A nanobody against a DUF3168 domain-containing protein

The target was a DUF3168 domain-containing protein from Pseudomonadota.

Target sequence, possibly a single domain: MSYAAAAALQMAVFRRLSTAPALAGVAVHDALPPSPPGLFVLIGPEEVRDASDQSGEGADHRLVISVISDAEGFLAAKTVSVAISDLLAGPMPTLSRGRLVRLSFDRAVARRIGEGAVRRIDLTFRARIEL

Starting nanobody, numbered sequentially along the chain: EVQLVESGGGVVQPGGSLRLSCAASGSTSGVRFSAWYRQAPGKQRELVALILAGGASGSADSVKGRFTISRVNAKDTVYLQMNSLRPEDTALYYCYMRIGGSGGDKEYWGQGTLVTVSS

A model of the two together, with the target as the first chain:
Amino acid sequence: MSYAAAAALQMAVFRRLSTAPALAGVAVHDALPPSPPGLFVLIGPEEVRDASDQSGEGADHRLVISVISDAEGFLAAKTVSVAISDLLAGPMPTLSRGRLVRLSFDRAVARRIGEGAVRRIDLTFRARIEL
Amino acid sequence: EVQLVESGGGVVQPGGSLRLSCAASGSTSGVRFSAWYRQAPGKQRELVALILAGGASGSADSVKGRFTISRVNAKDTVYLQMNSLRPEDTALYYCYMRIGGSGGDKEYWGQGTLVTVSS
């Protein structure tokens, strides 16, 4: 199983989210910035599990996309989270490596962090990628 | 600097509708989001609805399905359509805008427009 398909998935998701008009004004990062802006998206981490067997090559991927917000309450983070979910429910472009067979929402977990000053929503997506 | 002016408040019967407007003047380059807040007498101010610069929007659970925020980009005008109004929606409604800049985000508030829902 090639780990290069994990990079391809993350890059395709990054491109989809960072260029989406619906998320204009919301920064998309793959690493936590040194100081939090008001509202942003963090891509990662990703877990890859070999799902190949004697009859086929493939992997199951779990990708977390986090929305971080310092706005009062969860509405800002939730609004961005819904937009992300909608964008990823549409067709994905072709990956640079592998073929994305399925990309689906799995779960969302909301929490308060930073002594309650910051809201975080973690969206988990599952993908099946075949080589 | 940005100046925000709300309009459209008034007295309406329960079940009625109002449309609030918020006109922005000055530079609105770099808007992160616009929002409506409200403050009822004796209560803390609460976020009612929010619209991102890109157009994605949402409403607080207390008004979900009844209030809708929208924006006309060419006019820098933000609206709040309020339907199925209830007496508990009576409050002073404030327009809010958050704008990013080199020195960090700046917050701008309007002076408010009063909505009274009563028979």
């Amino acid at each position: 199983m090639s780990y290069a398909a994990a990079a391809a998935l993350q890059m395709a998701v990054f491109r989809r989210l960072s260029t989406a008009p619906a998320l204009a004004g919301v920064a998309v990062h793959d690493a936590l910035p040194p100081s939090p802006p008001g509202l942003f998206v963090l891509i990662g981490p990703e877990e890859v599990r070999d799902a190949s067997d004697q009859s086929g090559e493939g992997a199951d991927h779990r990708l977390v996309i986090s929305v971080i917000s310092d706005a009062e309450g969860f509405l800002a983070a939730k609004t961005v989270s819904v937009a992300i979910s909608d964008l990823l429910a549409g067709p994905m472009p072709t990956l640079s490596r592998g073929r994305l067979v399925r990309l689906s929402f799995d779960r969302a977990v909301a929490r308060r962090i930073g002594e309650g000053a910051v809201r975080r929503i973690d969206l988990t997506f599952r993908a099946r990628i075949e080589l | 600097e940005v100046q925000l002016v709300e309009s459209g408040g008034g007295v309406v019967q329960p079940g009625g509708s109002l449309r609030l407007s918020c006109a922005a003047s000055g530079s609105t380059s770099g808007v992160r989001f616009s929002a409506w807040y409200r403050q009822a007498p004796g209560k803390q101010r609460e976020l009612v609805a929010l619209i991102l610069a890109g157009g994605a929007s949402g409403s607080a659970d207390s008004v979900k399905g009844r209030f809708t925020i929208s924006r006309v980009n060419a006019k820098d005008t933000v609206y709040l359509q309020m339907n199925s109004l209830r007496p508990e929606d009576t409050a002073l409604y404030y327009c809010y805008m958050r704008i990013g800049g080199s020195g960090g985000d700046k917050e701008y508030w309007g002076q408010g427009t009063l909505v009274t829902v009563s028979s």

The structures and effects described here are a model's predictions, and none was verified by measurement.

The first mutant combined L52Y and G54R in the binder's CDR2 loop, and its predicted affinity was far down on the starting design. L52 had rested against target T79 and V80, while G54 had grazed target P21, A22 and A24. The mutant could not be placed reliably on the target. The larger side chains may have crowded these sites, but neither change could be blamed separately, and both were dropped.

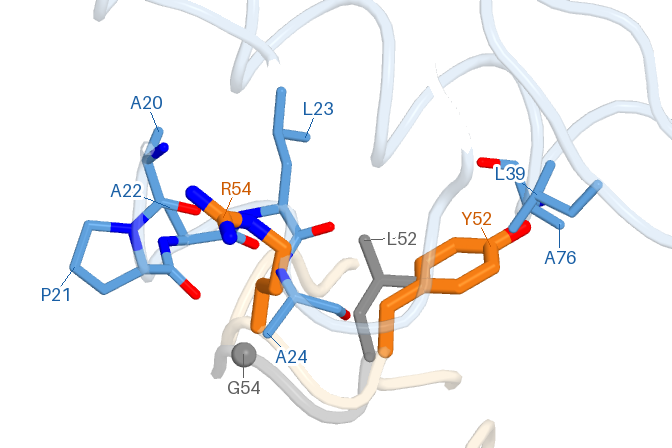
L52Y and G54R laid onto the earlier pose, with old side chains gray, new ones orange, and target residues, including P21, A22, A24 and L39, blue. Each close-up shows one of several predicted models, with close polar atoms joined by dashes; some don't hold up in repeat predictions, and the text doesn't count them.

After G54F alone, predicted binding of the target deteriorated sharply, and again no dependable pose emerged. Glycine has no side chain and permits unusual backbone angles, so it probably let CDR2 approach the target loop around A22 in a way that phenylalanine could not. The starting design was retained.

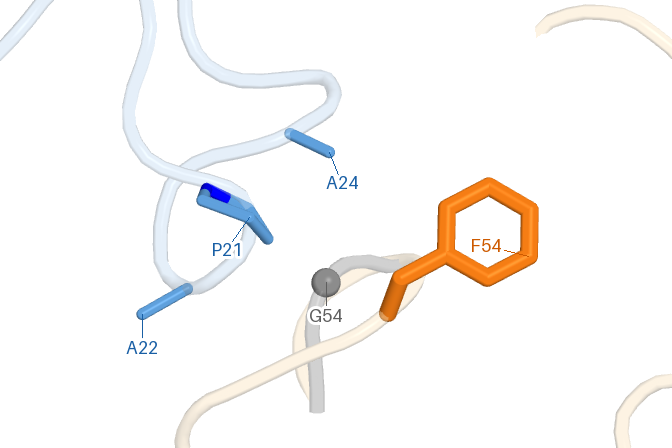
G54F with target P21, A22 and A24.

The modelled affinity conferred by V31S and A56N together exceeded that of the starting design. In CDR1, V31 had made no lasting contact, whereas S31 brushed target G25. In CDR2, N56 kept alanine's light contact with target A22, T79 and A83. Polar side chains may have suited these peripheral positions, but the contacts explained little and neither change was tested alone. Both were carried forward.

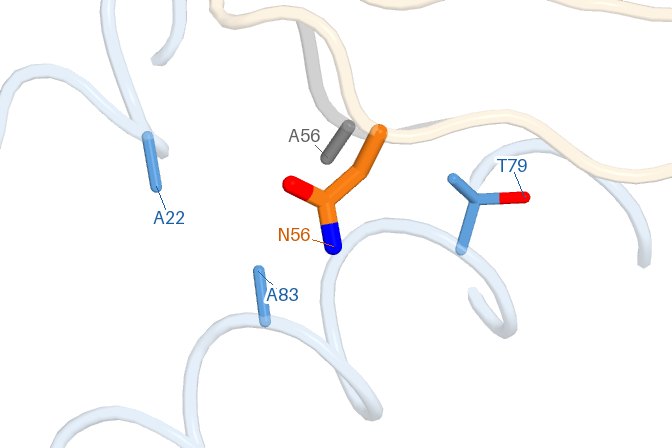
A56N with target A22, T79 and A83.

Computationally, the binder carrying G100L bound very unfavorably compared with the best design so far. This CDR3 glycine had no persistent contact with the target, yet the mutant had no convincing pose. No lost contact at this position could explain that, although the loop may have needed glycine to take up its shape. G100 was kept.

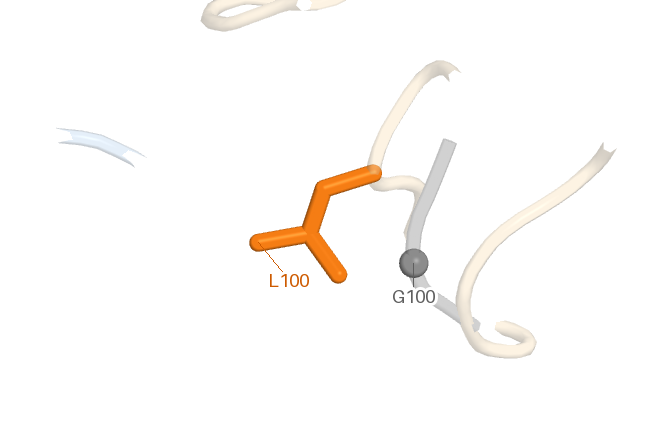
G100L laid onto the earlier pose, with no target residue near enough to be drawn.

F33Y, in CDR1, was expected to strengthen binding. Both rings lay against target L39, so tyrosine preserved the pairing of an aromatic ring with a hydrophobic side chain. Its added hydroxyl formed no identified hydrogen bond to the target, leaving the gain unexplained. The change joined V31S and A56N in the best design so far.

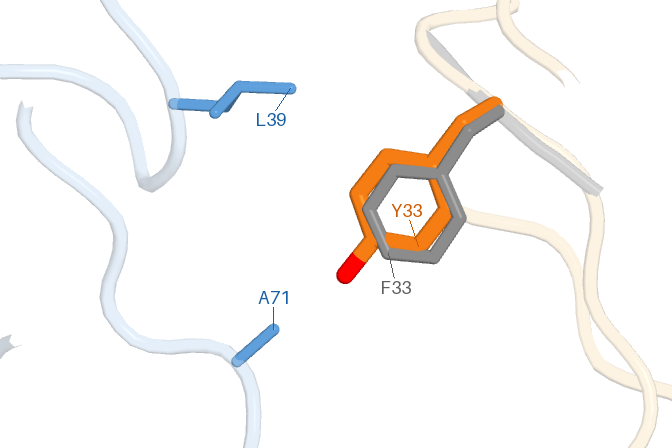
F33Y with target L39 and A71.

In the next mutant, L50I kept predicted binding about steady. At this CDR2 position, leucine and isoleucine both sat against the target's helical residues L75, A76 and T79. The two are equal in size and similarly hydrophobic, and the surface apparently accepted either branching pattern. With no clear gain, L50 stayed.

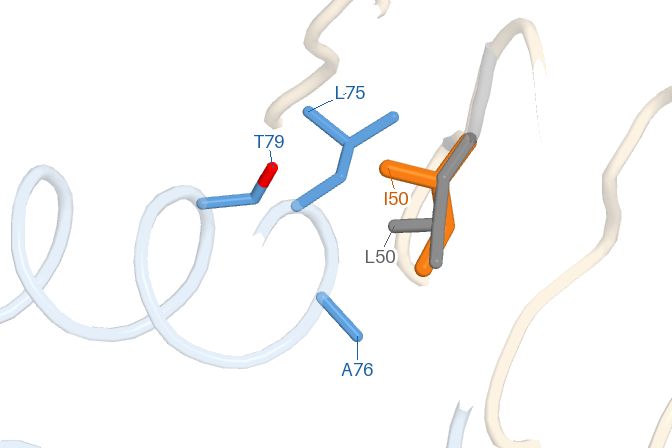
L50I with target L75, A76 and T79.

With L52M, computed affinity went steeply down. Methionine preserved leucine's contacts with target T79 and V80 and also reached target L39, so the loss could not be traced to a missing partner. A flexible, unbranched chain may have fitted less snugly or cost more to hold still. The change was discarded.

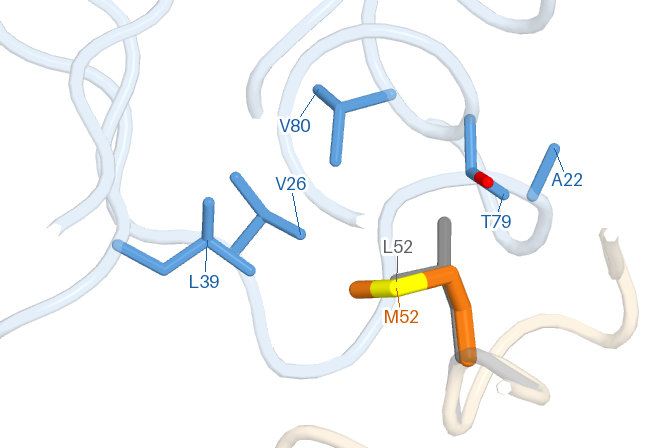
L52M with target A22, V26, L39, T79 and V80.

After N56Y, modelled binding of the target improved. Asparagine had only skimmed target A22, T79 and A83. Tyrosine settled against target A22, V82, A83 and D86 and formed a hydrogen bond to D86. It probably suited the site because its ring could cover small hydrophobic side chains while its hydroxyl could reach the neighboring acid. The best design so far now carried V31S, F33Y and tyrosine at position 56.

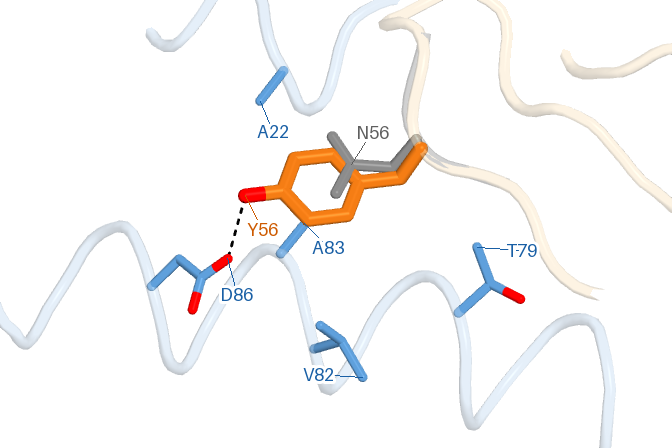
N56Y with target A22, T79, V82, A83 and D86.

The predicted affinity conferred by D105M, in CDR3, trailed far behind that of the best design so far. Aspartate had hydrogen-bonded to the backbone of target G38. Methionine instead lay against target G25, V26 and A27, and the pose shifted. Binder R98 lost its salt bridge to target D70, R32 its hydrogen bond to the backbone of target G25, and Y56 its packing against target A22.

The shift also put binder E46 near the like charge of target E72. New contacts, from binder L47 to target A71 and between the backbones of binder G54 and target A22, apparently did not compensate. D105 seemed to help hold the whole binder in position, and it was retained.

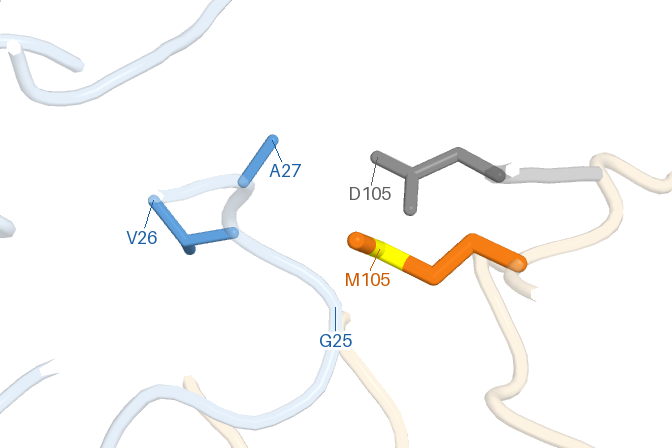
D105M with target G25, V26 and A27, the old binder laid onto the new pose.

L50I was tried again, now alongside Y56, and in the computation it bound comparably to the best design so far. Isoleucine again met target L75, A76 and T79. Binder A53 lost its packing against target A24 at little apparent cost. Leucine remained in place.

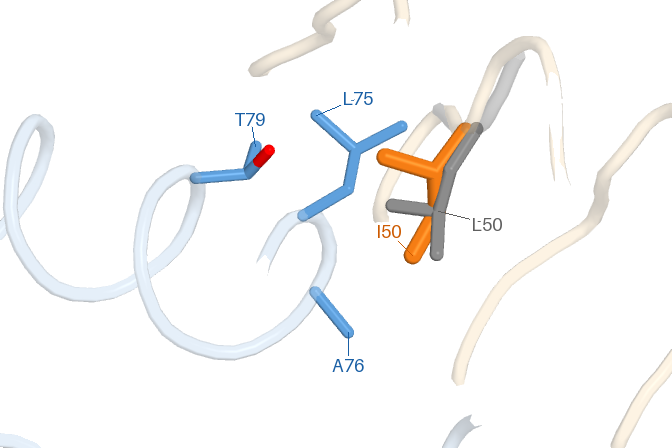
L50I with target residues L75, A76 and T79.

The expectation for S57L, in CDR2, was weaker binding. Serine and leucine each made only glancing contact with target T79. The larger hydrophobic group thus gained no packing, and it may have been left facing water, which serine tolerates better. S57 was kept.

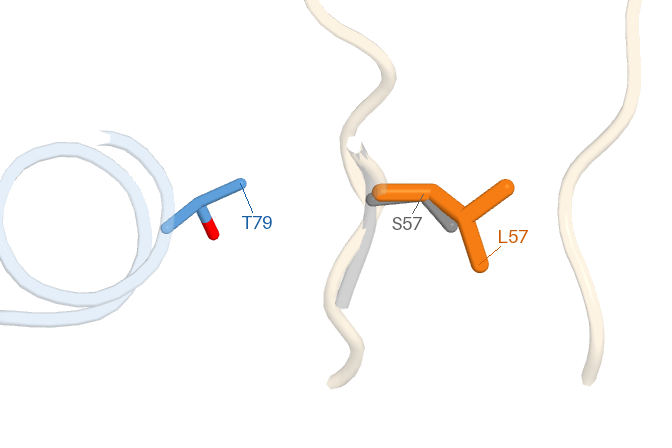
S57L with target T79.

G54I lowered predicted binding greatly. Where glycine had lightly met target P21, A22 and A24, isoleucine left the binder without a reliable pose. Like the phenylalanine result, this suggested that the position had too little room, or an unsuitable backbone shape, for a bulky residue. The change was dropped.

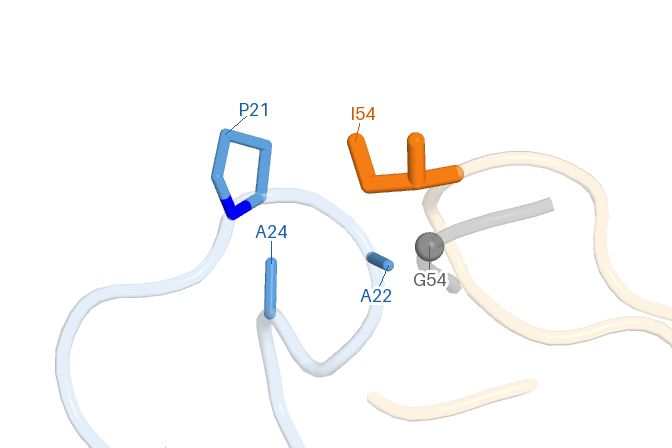
G54I with target P21, A22 and A24.

For A53G with S57D, modelled affinity was far down. The binder took a different pose, in which position 53 traded its packing against target A24 for a faint contact with target D86, and position 57 no longer touched the target consistently. Removing the methyl group could have loosened CDR2, or the new charge could have been poorly accommodated. The two effects could not be separated, and neither change was kept.

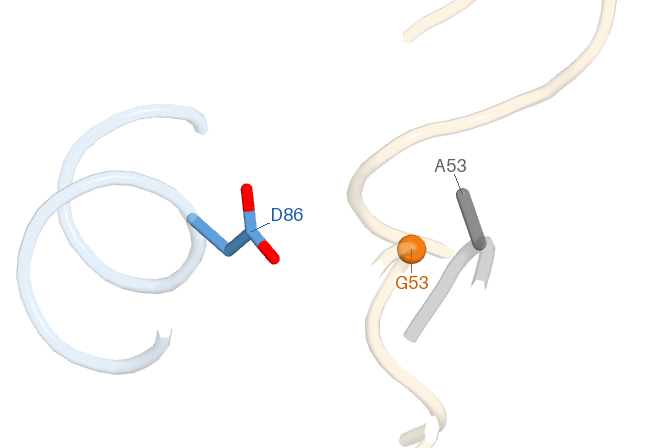
A53G with target D86, the old binder laid onto the new pose.

Following R98D in CDR3, computed binding deteriorated severely. Arginine had formed a salt bridge with target D70, whereas aspartate, shorter and of the same charge as D70, found no steady partner. Binder R32 also lost its hydrogen bond to the backbone of target G25. The charge pair therefore seemed to support contacts beyond itself, and R98 stayed.

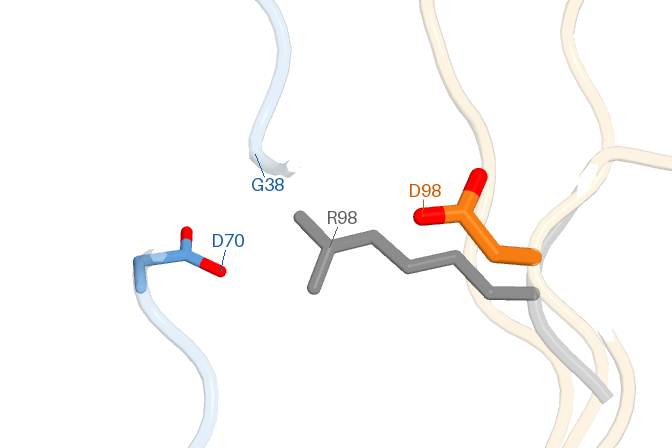
R98D with target G38 and D70.

The affinity predicted for L52W fell far short of that of the best design so far. In place of leucine's compact contact with target T79 and V80, tryptophan spread over target G25, V26, L39, A76 and V80 and hydrogen-bonded to T79. Binder G54 gained a backbone hydrogen bond with target A24, but binder D105 lost its bond to target G38. The large ring may have disturbed the surrounding fit despite touching more of the target. It was not adopted.

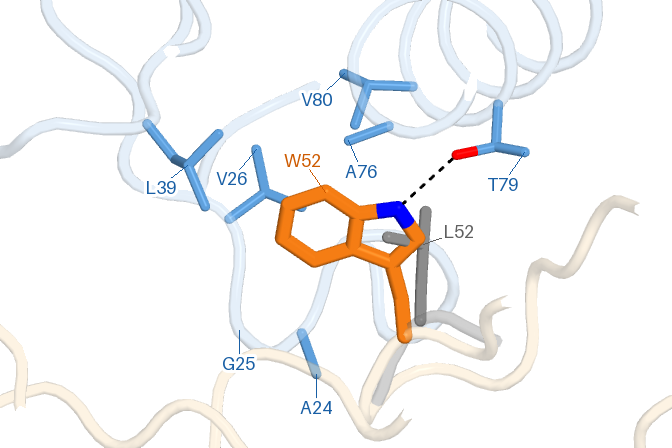
L52W with target A24, G25, V26, L39, A76, T79 and V80.

In the model, the binder carrying L52N and Y56M bound much less favorably than the best design so far. No trustworthy pose was found. One change made a polar residue of the leucine facing target T79 and V80, and the other removed the tyrosine that had hydrogen-bonded to target D86. Either or both could have caused the loss, and both were discarded.

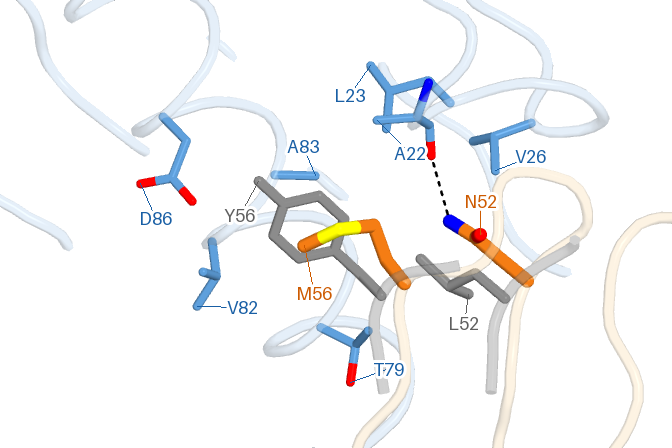
L52N and Y56M with target residues including A22, T79, V82, A83 and D86.

L52V was expected to weaken binding greatly. Valine, one carbon shorter than leucine, only brushed target A22, L39, T79 and V80, where leucine had packed against the latter two. Since smaller, larger and more flexible hydrophobic residues had all fared badly, the site appeared to select for shape. L52 was retained.

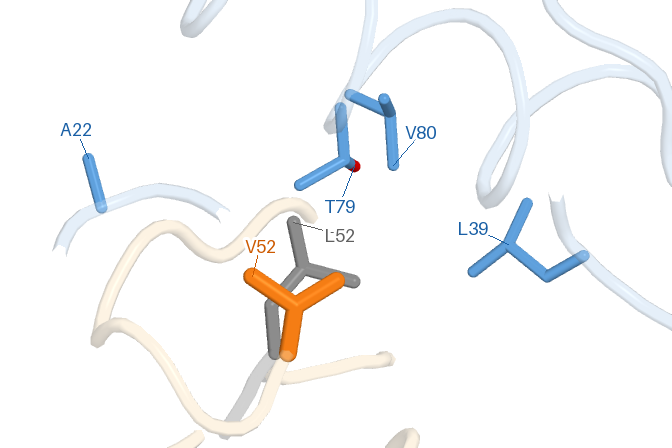
L52V with target A22, L39, T79 and V80.

The best design overall carried V31S, F33Y and A56Y, the last reached by way of asparagine. It was predicted to bind far better than the starting nanobody, and its interface was modelled with confidence.

Final sequence: EVQLVESGGGVVQPGGSLRLSCAASGSTSGSRYSAWYRQAPGKQRELVALILAGGYSGSADSVKGRFTISRVNAKDTVYLQMNSLRPEDTALYYCYMRIGGSGGDKEYWGQGTLVTVSS

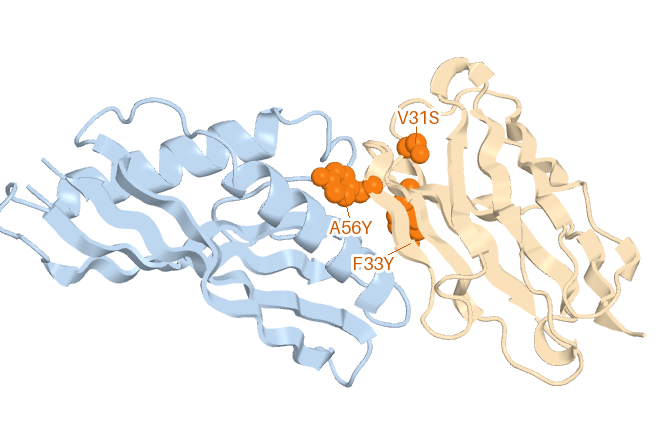
The final complex, with the target pale blue, the binder pale orange, and the side chains of V31S, F33Y and A56Y as orange spheres.

The predictions favored a binder that laid L47, L50 and L52 over the target's helical surface at L75, A76, T79 and V80. Binder position 50 accepted leucine or isoleucine, but no replacement tried at 52 matched leucine. Tyrosine was preferred at 33, against target L39, and at 56, where it combined hydrophobic packing with a hydrogen bond to target D86. Binder A53 rested on target A24, and S31 was favored only as part of a paired change. Polar contacts appeared to set the pose, with binder R98 opposite target D70, and binder D105 and R32 bonded to the target backbone at G38 and G25, respectively.

The predictions disfavored bulky residues in place of the binder's G54 or G100, leucine at 57, charge reversal at 98, and methionine in place of D105. Added contact was favored where it built on the existing fit, and disfavored where it came at the expense of the polar anchors.